# Designing a minibinder against bS18 alanine N-acetyltransferase

The target is [ribosomal protein bS18]-alanine N-acetyltransferase.

Target sequence: MTLADLPAVMVIEHESFTLPWSEEAFRNELTHNHFARYQIMEYRGETIGYAGMWTILDEAHVTNIAVRTAYRGRHLGEKLLRRMMDWAIELGMVRMTLEVRVSNIVARTLYEKMGFTPAGVRKGYYSDNHEDAIIMWCELPRSQSETGEGSEGSW

Starting binder: SREERERRRRERRERIERQKEQIRERLAIFSNPPEEDIEKVAREYLGQSSASINGEPVNPEKRLRYDKDTLERALARLEALQ

Structure prediction before any mutation:
């Protein structure tokens, strides 16, 4: 994701969320947060989704995953998260974390299928109804370049 | 070779120091005024009218505290590598 993608990303934000990020907040994330990694999903030249994470040391912390309403129900959110996991592996991350509402059984089931496991609870994390968040972690496989021995080969 | 190993050690040290600097710079967001202002800092950090992550309305003070703890733990791990 670059600054040139922001107009399309803002359309997705406003259609997807009642509390969208401002364009200025996204600009700050892309230009001033050295940990921020954001990716768009395109279909036939159209931006149809995006996902983001923070890469801090060896950990990837998922921030946002969004798919345009017209493209939902096609497993594209799962594909975005898989793409973010692959990118995290390339960047040398060894694990990934996300947060999810206790009541969101659908998302929790998907995340468990993808290898995430519950690791903690943040009490009253969501401000609308004081719902708890479940913190989930997934171990990431090593990249091919990391599994190379000390031979310095191009793996 | 010896030169190659020395170059790699230097590059690793430089990377660690850059990561420490980046974390300290991000933590500076939380160096603002006393505890009474933490809610103001959290709102500015997450945007003016909303504290949301992945479209969910999150408590801004809790989010800020969590992000701060994550960064502080990361900094401590980097400092222990010396």
């Amino acid at each position: 994701m670059t600054l040139a993608d922001l107009p399309a990303v803002m359309v997705i934000e406003h259609e997807s969320f009642t509390l969208p990020w401002s364009e200025e907040a996204f600009r700050n994330e892309l230009t001033h947060n050295h940990f921020a990694r954001y990716q768009i999903m395109e279909y036939r030249g159209e931006t149809i989704g995006y996902a983001g994470m923070w890469t801090i040391l060896d950990e990837a912390h998922v921030t946002n995953i969004a798919v345009r309403t017209a493209y939902r129900g096609r497993h594209l959110g799962e594909k975005l998260l898989r793409r973010m996991m692959d990118w995290a592996i390339e960047l040398g991350m060894v694990r990934m974390t996300l947060e999810v509402r206790v009541s969101n059984i659908v998302a929790r089931t998907l995340y468990e299928k993808m290898g995430f496991t519950p690791a903690g609870v943040r009490k009253g994390y969501y401000s609308d109804n004081h719902e708890d968040a479940i913190i989930m972690w997934c171990e990431l496989p090593r990249s091919q370049s990391e599994t190379g021995e000390g031979s310095e080969g191009s793996w | 070779s010896r030169e190659e190993r020395e170059r790699r050690r230097r590059e690793r040290r430089e990377r660690i120091e850059r990561q420490k600097e980046q974390i300290r710079e991000r933590l500076a967001i939380f160096s603002n005024p006393p505890e009474e202002d933490i809610e103001k800092v959290a709102r500015e950090y997450l945007g003016q009218s909303s504290a949301s992550i992945n479209g969910e309305p999150v408590n801004p003070e809790k989010r800020l505290r969590y992000d701060k703890d994550t960064l502080e733990r990361a900094l401590a791990r980097l400092e222990a590598l010396q």

All structures and binding effects here are computed, not measured.

Step 1. What do I23K in helix 1, S50Y in the loop and K62Y in helix 3 do to the starting binder? Result: The trio is predicted to weaken binding greatly and is dropped. Binder Ile23 originally rests against target Phe35, while Lys62 hydrogen-bonds to the backbone of target Lys123. A charge beside an aromatic ring or the loss of that bond could be costly, but the variant has no reliable placement to examine.

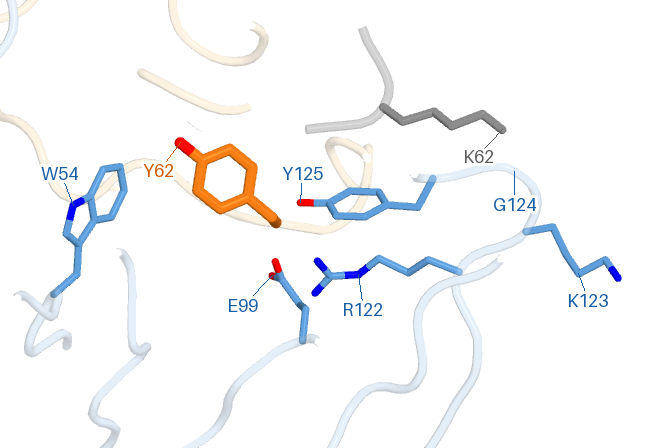
K62Y overlaid on the earlier pose near target Lys123, Gly124 and Tyr125, with the old side chain gray, the new one orange and target residues blue. Dashes in these pictures mark polar contacts in a single prediction; some don't hold up in repeat predictions, and the text doesn't count them.

Step 2. How does the loop substitution E56Q fare with K62R, R63A and Y66L in helix 3? Result: Much weaker binding is predicted, so the working design stays. Neutral Gln56 trades a salt bridge with target Arg101 for a hydrogen bond. Binder Arg62 keeps the backbone bond but loses packing on target Gly124 and Tyr125. The whole binder also shifts, making blame hard to assign.

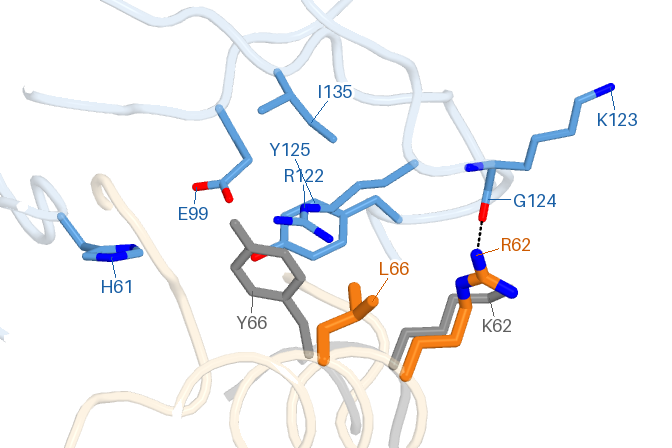
K62R and Y66L beside target Arg122, Lys123, Gly124 and Tyr125.

Step 3. What happens with R8A in helix 1, N54R and N59V in the loop, and L71F in helix 3? Result: The set is predicted to weaken binding severely and is rejected. Beforehand, binder Asn59 pairs backbones with target Tyr125, and Leu71 lies against target Phe35 and Ile56. Branched valine might distort the loop, or phenylalanine might crowd its site, but no dependable pose emerges to show either.

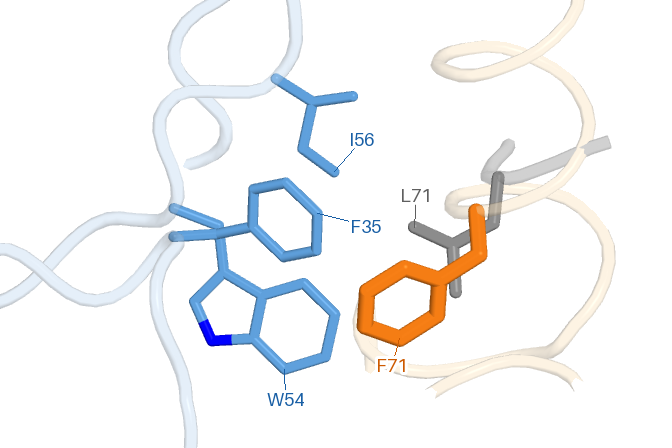
L71F overlaid on the earlier pose near target Phe35, Trp54 and Ile56.

Step 4. What does S52G do in the loop? Result: Predicted binding is essentially unchanged, and serine stays. Binder Ser52 has no lasting target contact and glycine only grazes target Asn64, so this side chain seems to contribute little.

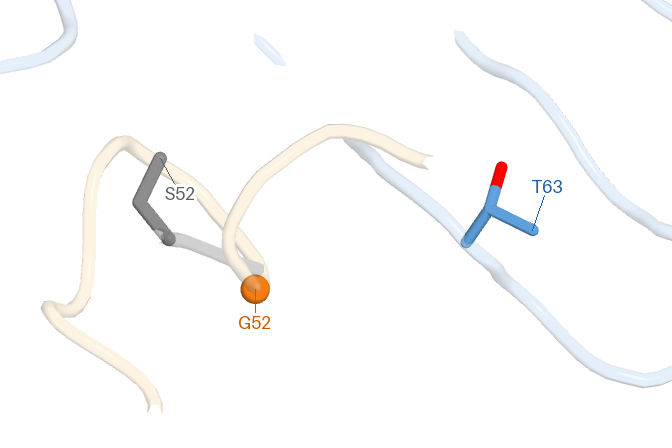
S52G near target Thr63.

Step 5. What about S50M, I53L and N54V in the loop, with D67A in helix 3? Result: They leave predicted binding about level and are not kept. Binder Leu53 gains packing on target Tyr111, while Ala67 gives up aspartate's contact with target Trp54. Gains and losses may cancel.

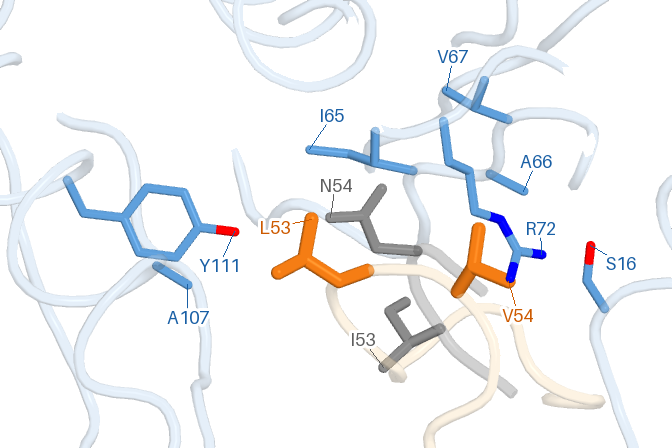
I53L and N54V near target Ile65, Arg72 and Tyr111.

Step 6. How does Q22L in helix 1 combine with Q48P and E56D in the loop? Result: The combination is predicted to strengthen binding and becomes the working design. Binder Pro48 meets target Leu19, Pro20 and Trp21, where glutamine made no stable contact. Leu22 offers a nonpolar surface to the same target residues, His34 and Phe35, and the shorter Asp56 preserves the salt bridge to target Arg101. Proline's packing and stiffness may help, though its effect is not isolated.

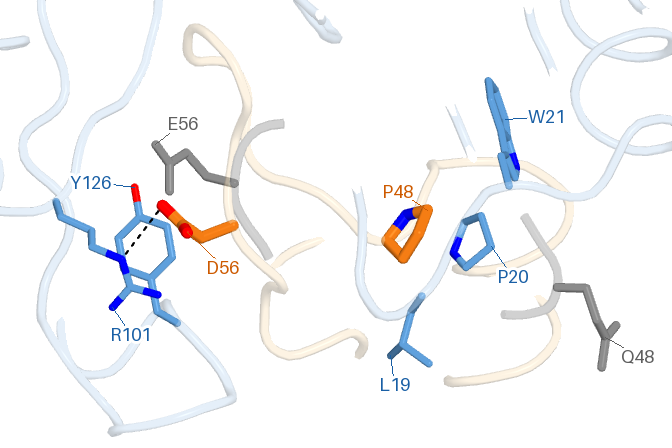
Q48P and E56D with target Leu19, Pro20, Trp21, Arg101 and Tyr126.

Step 7. What follows from R15N and R26E in helix 1, plus P57A in the loop? Result: These are predicted to weaken binding sharply and are discarded. In the working design, binder Arg26 forms a salt bridge with target Glu29, and Pro57 hydrogen-bonds through its backbone to target Ser127. Charge reversal could cause repulsion and alanine could loosen the loop, although the variant's placement is too uncertain to tell.

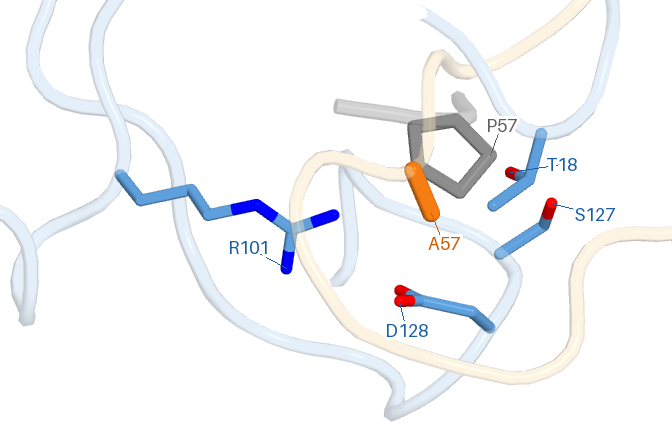
P57A near target Ser127 and Asp128.

Step 8. What do R12K in helix 1 and I53E, G55E and N59Q in the loop change? Result: A large loss of binding is predicted, and none is kept. Binder Glu53 loses isoleucine's packing on target Ile65, Gly77 and Tyr111, a site that probably prefers a nonpolar group. Glu55 takes over the salt bridge to target Arg101 from binder Asp56, and Lys12 loses arginine's bridge to target Glu152.

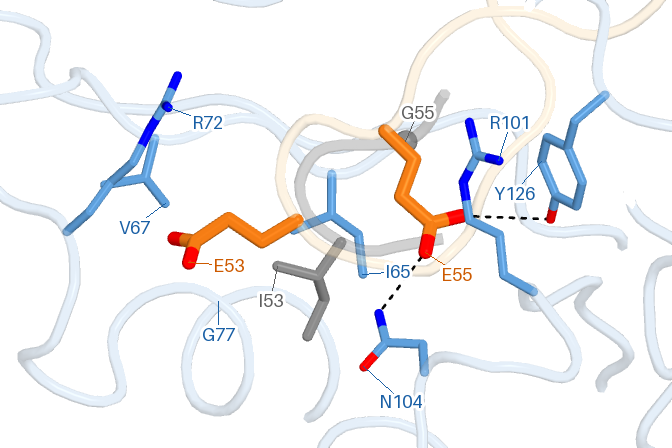
I53E and G55E near target Ile65, Val67, Gly77 and Arg101.

Step 9. What is the effect of I23V in helix 1 with the loop substitutions S31N, L46P and N54V? Result: Together they are predicted to strengthen binding, and all carry forward. Binder Pro46 contacts target Trp21, Ala25 and Glu29, whereas leucine lay against target Trp54. Val23 still meets target Phe35, and Asn31 stays clear. Val54 sacrifices hydrogen bonds to target Ile65 and Val67. Since N54V also appears in the neutral step 5, it cannot be assumed to drive the gain.

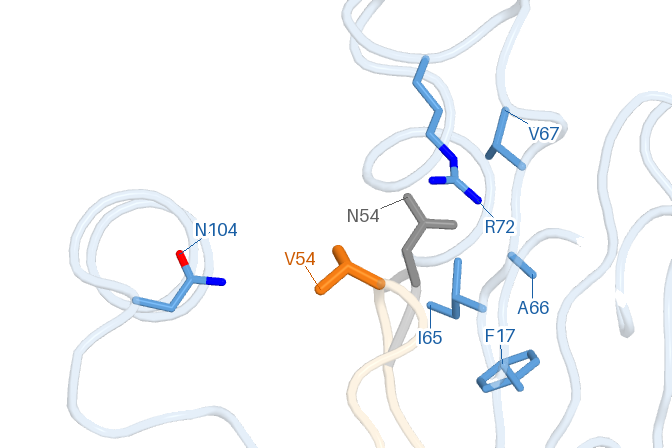
N54V near target Ile65, Val67 and Arg72.

Step 10. What does G55R do in the loop? Result: This substitution is predicted to weaken binding, so glycine stays. Arginine, like glycine, only brushes target Phe17. Elsewhere, binder Arg43 loses its backbone bond to target Ser22, and Pro60 leaves target Leu19. The loop may need glycine's small size or flexibility, which would also fit step 8.

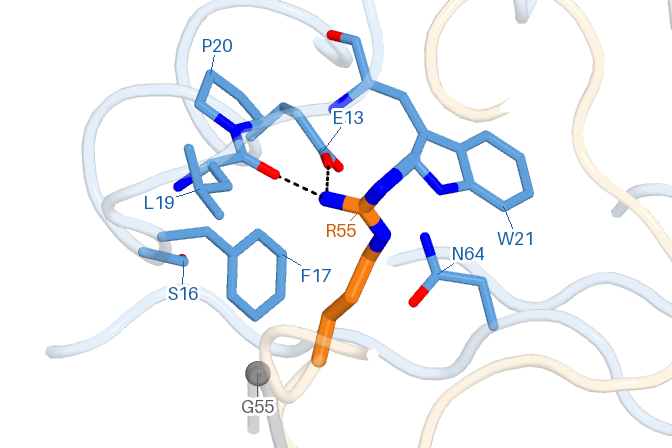
G55R near target Ser16, Phe17 and Leu19.

Step 11. Does E44N in helix 2 matter? Result: No appreciable change in binding is predicted, and glutamate remains. Both side chains hydrogen-bond to target Ser22, suggesting that the charge is dispensable.

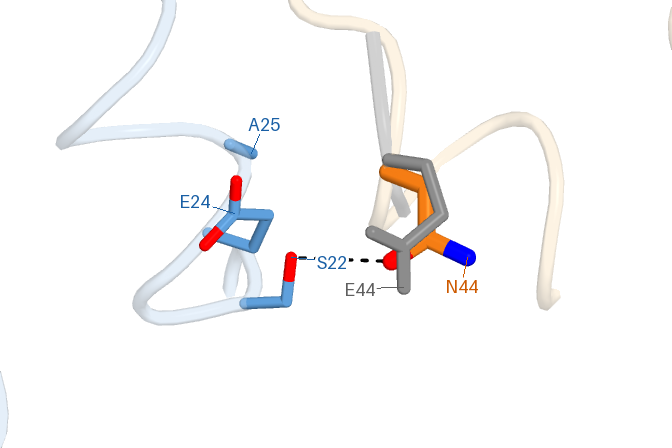
E44N beside target Ser22, Glu24 and Ala25.

Step 12. How do V54N and D56Q in the loop fare with Y66Q and L78V in helix 3? Result: The group is predicted to weaken binding substantially and is set aside. Binder Asn54 regains a backbone bond to target Ile65, but Gln56 forfeits the salt bridge to target Arg101, as in step 2. Gln66 hydrogen-bonds to target Arg122 yet loses target Tyr125, and the smaller Val78 no longer reaches target Trp155. The new hydrogen bonds apparently do not repay the losses.

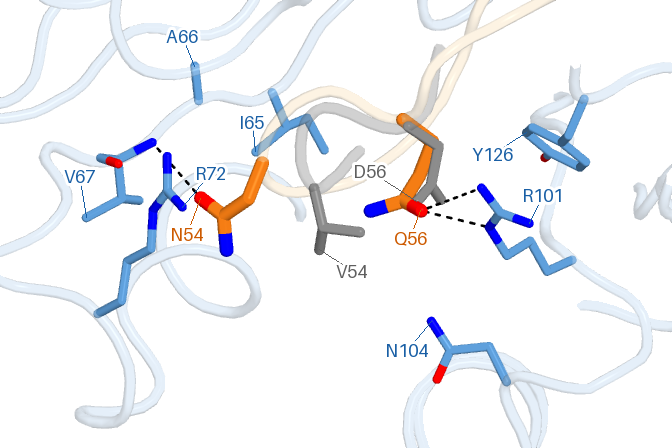
D56Q and V54N near target Ile65, Arg101 and Tyr126.

Step 13. What does L22F do in helix 1? Result: Phenylalanine is predicted to strengthen binding and joins the working design. Leucine touches target His34 and Phe35, while the larger ring spans target Asn33, Phe35 and Trp54. Made alone, this substitution earns the credit, probably by covering the aromatic patch more fully, even though binder Arg15 and Arg26 lose polar contacts.

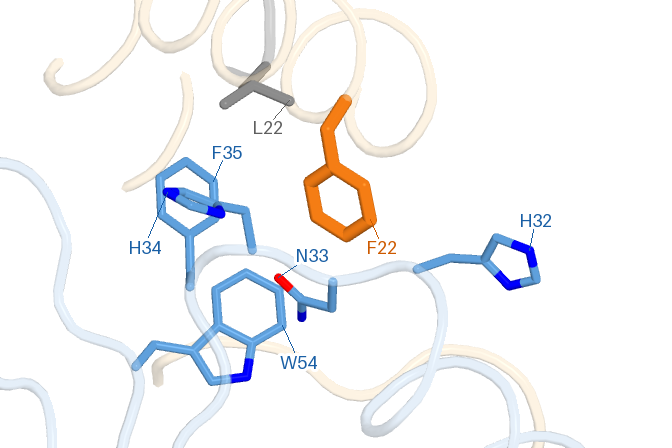
L22F beside target Asn33, His34, Phe35 and Trp54.

Step 14. What comes of E39R and A42S in helix 2, P46K in the loop and Y66V in helix 3? Result: Binding is predicted to weaken drastically, so the working design stands. The substitutions remove binder Glu39 from target Leu19, Pro46 from target Trp21, and Tyr66 from target Arg122 and Tyr125. Lost packing is a plausible cause, but the variant cannot be positioned with confidence.

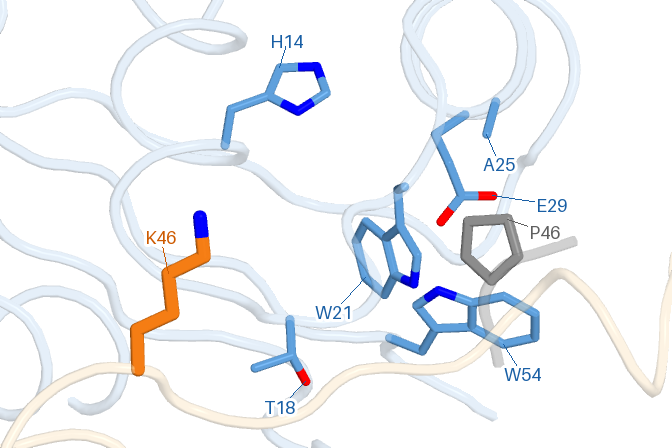
P46K overlaid on the earlier pose near target Trp21, Ala25 and Glu29.

Step 15. What about F22L in helix 1, S49F and D56E in the loop, and L71W in helix 3? Result: The prediction is far weaker binding, and the set is dropped. Binder Phe49 and Trp71 both add packing, and Glu56 keeps its salt bridge. However, Leu22 undoes step 13, Phe49 loses serine's hydrogen bond to target Arg122, and binder Ser50 loses backbone bonds to target Glu99 and Tyr125. The added bulk may displace the loop.

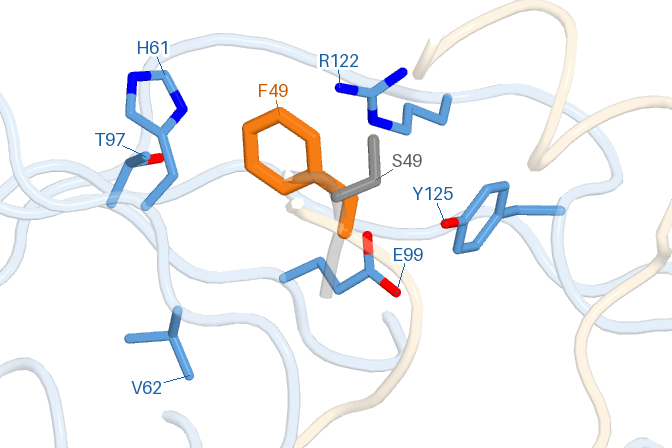
S49F among target His61, Thr97, Glu99, Arg122 and Tyr125.

Step 16. What happens with A42G in helix 2, and L78I and L81A in helix 3? Result: They are predicted to weaken binding greatly and are not adopted. Binder Ile78 still meets target Leu57, Gly42 and Ala81 shed only glancing contacts, and Arg43 loses its bond to the backbone of target Pro20. These changes hardly explain so large a drop, though glycine may destabilize helix 2.

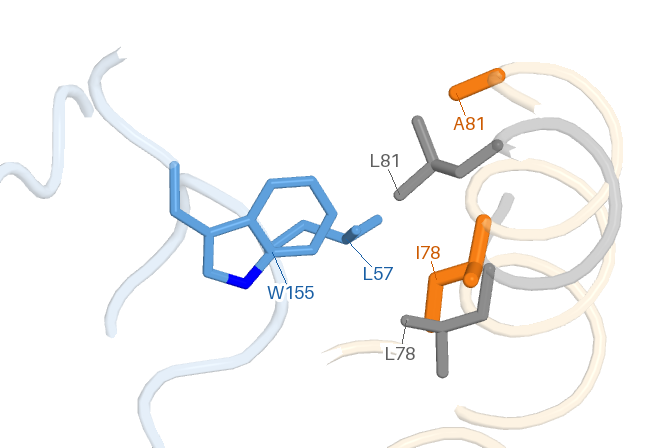
L78I and L81A near target Leu57 and Trp155.

Step 17. How do R15Q in helix 1, E39D in helix 2 and P48Q in the loop perform? Result: A steep fall in binding is predicted, so they are discarded. Binder positions 15 and 39 change little in their contacts. Pro48, by now seated against target Trp54 and His61, gives way to a glutamine bonded to target Arg122. Binder Ser49 and Ser50 lose their earlier hydrogen bonds, with Ser49 finding new partners, which suggests that proline helps set the loop's shape.

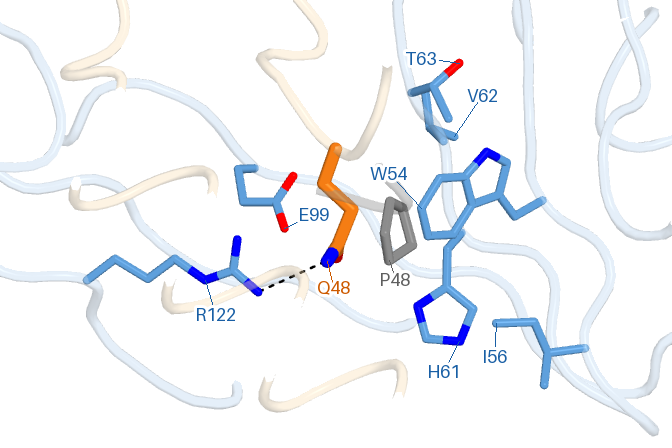
P48Q near target Trp54, His61 and Arg122.

Step 18. What does E44D do in helix 2? Result: Predicted binding barely moves, and glutamate stays. Aspartate hydrogen-bonds to target Ser22, which glutamate now only skims. As in step 11, the position seems tolerant of polar replacements.

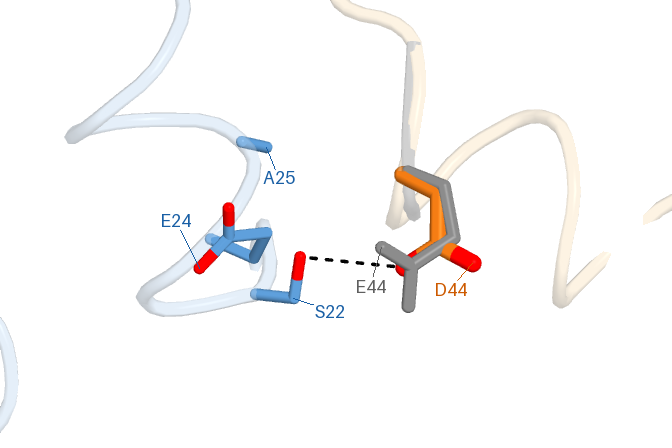
E44D beside target Ser22, Glu24 and Ala25.

The best design comes from step 13 and is predicted to bind far more strongly than the start, with a confidently modelled interface. It carries Q22F, I23V, S31N, L46P, Q48P, N54V and E56D.

Final binder: SREERERRRRERRERIERQKEFVRERLAIFNNPPEEDIEKVAREYPGPSSASIVGDPVNPEKRLRYDKDTLERALARLEALQ

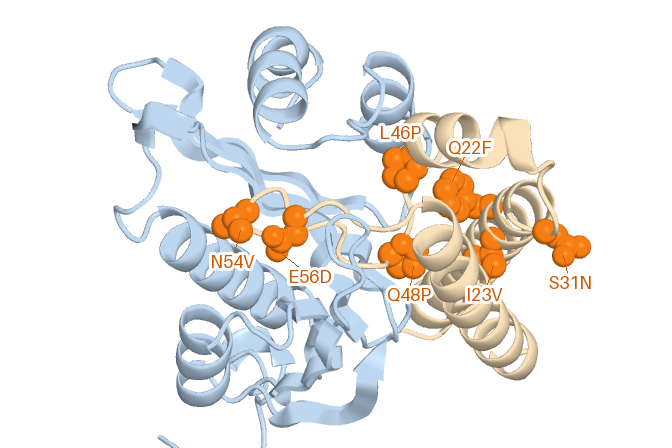
The final complex, with the target pale blue, the binder pale orange and side chains that differ from the start as orange spheres.

What does this target want from a binder? The predictions favor an aromatic ring at binder position 22, against target Phe35 and Trp54, with a nonpolar neighbor at 23. In the loop, they favor prolines at 46 and 48, small residues at 49 and 55, a nonpolar side chain at 53 by target Ile65 and Tyr111, and an acid at 56 facing target Arg101. Backbone hydrogen bonds from binder Ser50, Ala51, Pro57 and Asn59 also carry the modelled interface. In helix 3, Lys62 and Tyr66 cover target Arg122 to Tyr125, while Arg77 pairs with target Asp58 and Glu59.

The predictions argue against arginine at binder position 55. Less certainly, because these substitutions come in groups, they disfavor neutralizing 56, charging 23 or 53, enlarging 49 and removing the loop prolines. Added contacts are not enough when the loop loses its existing fit.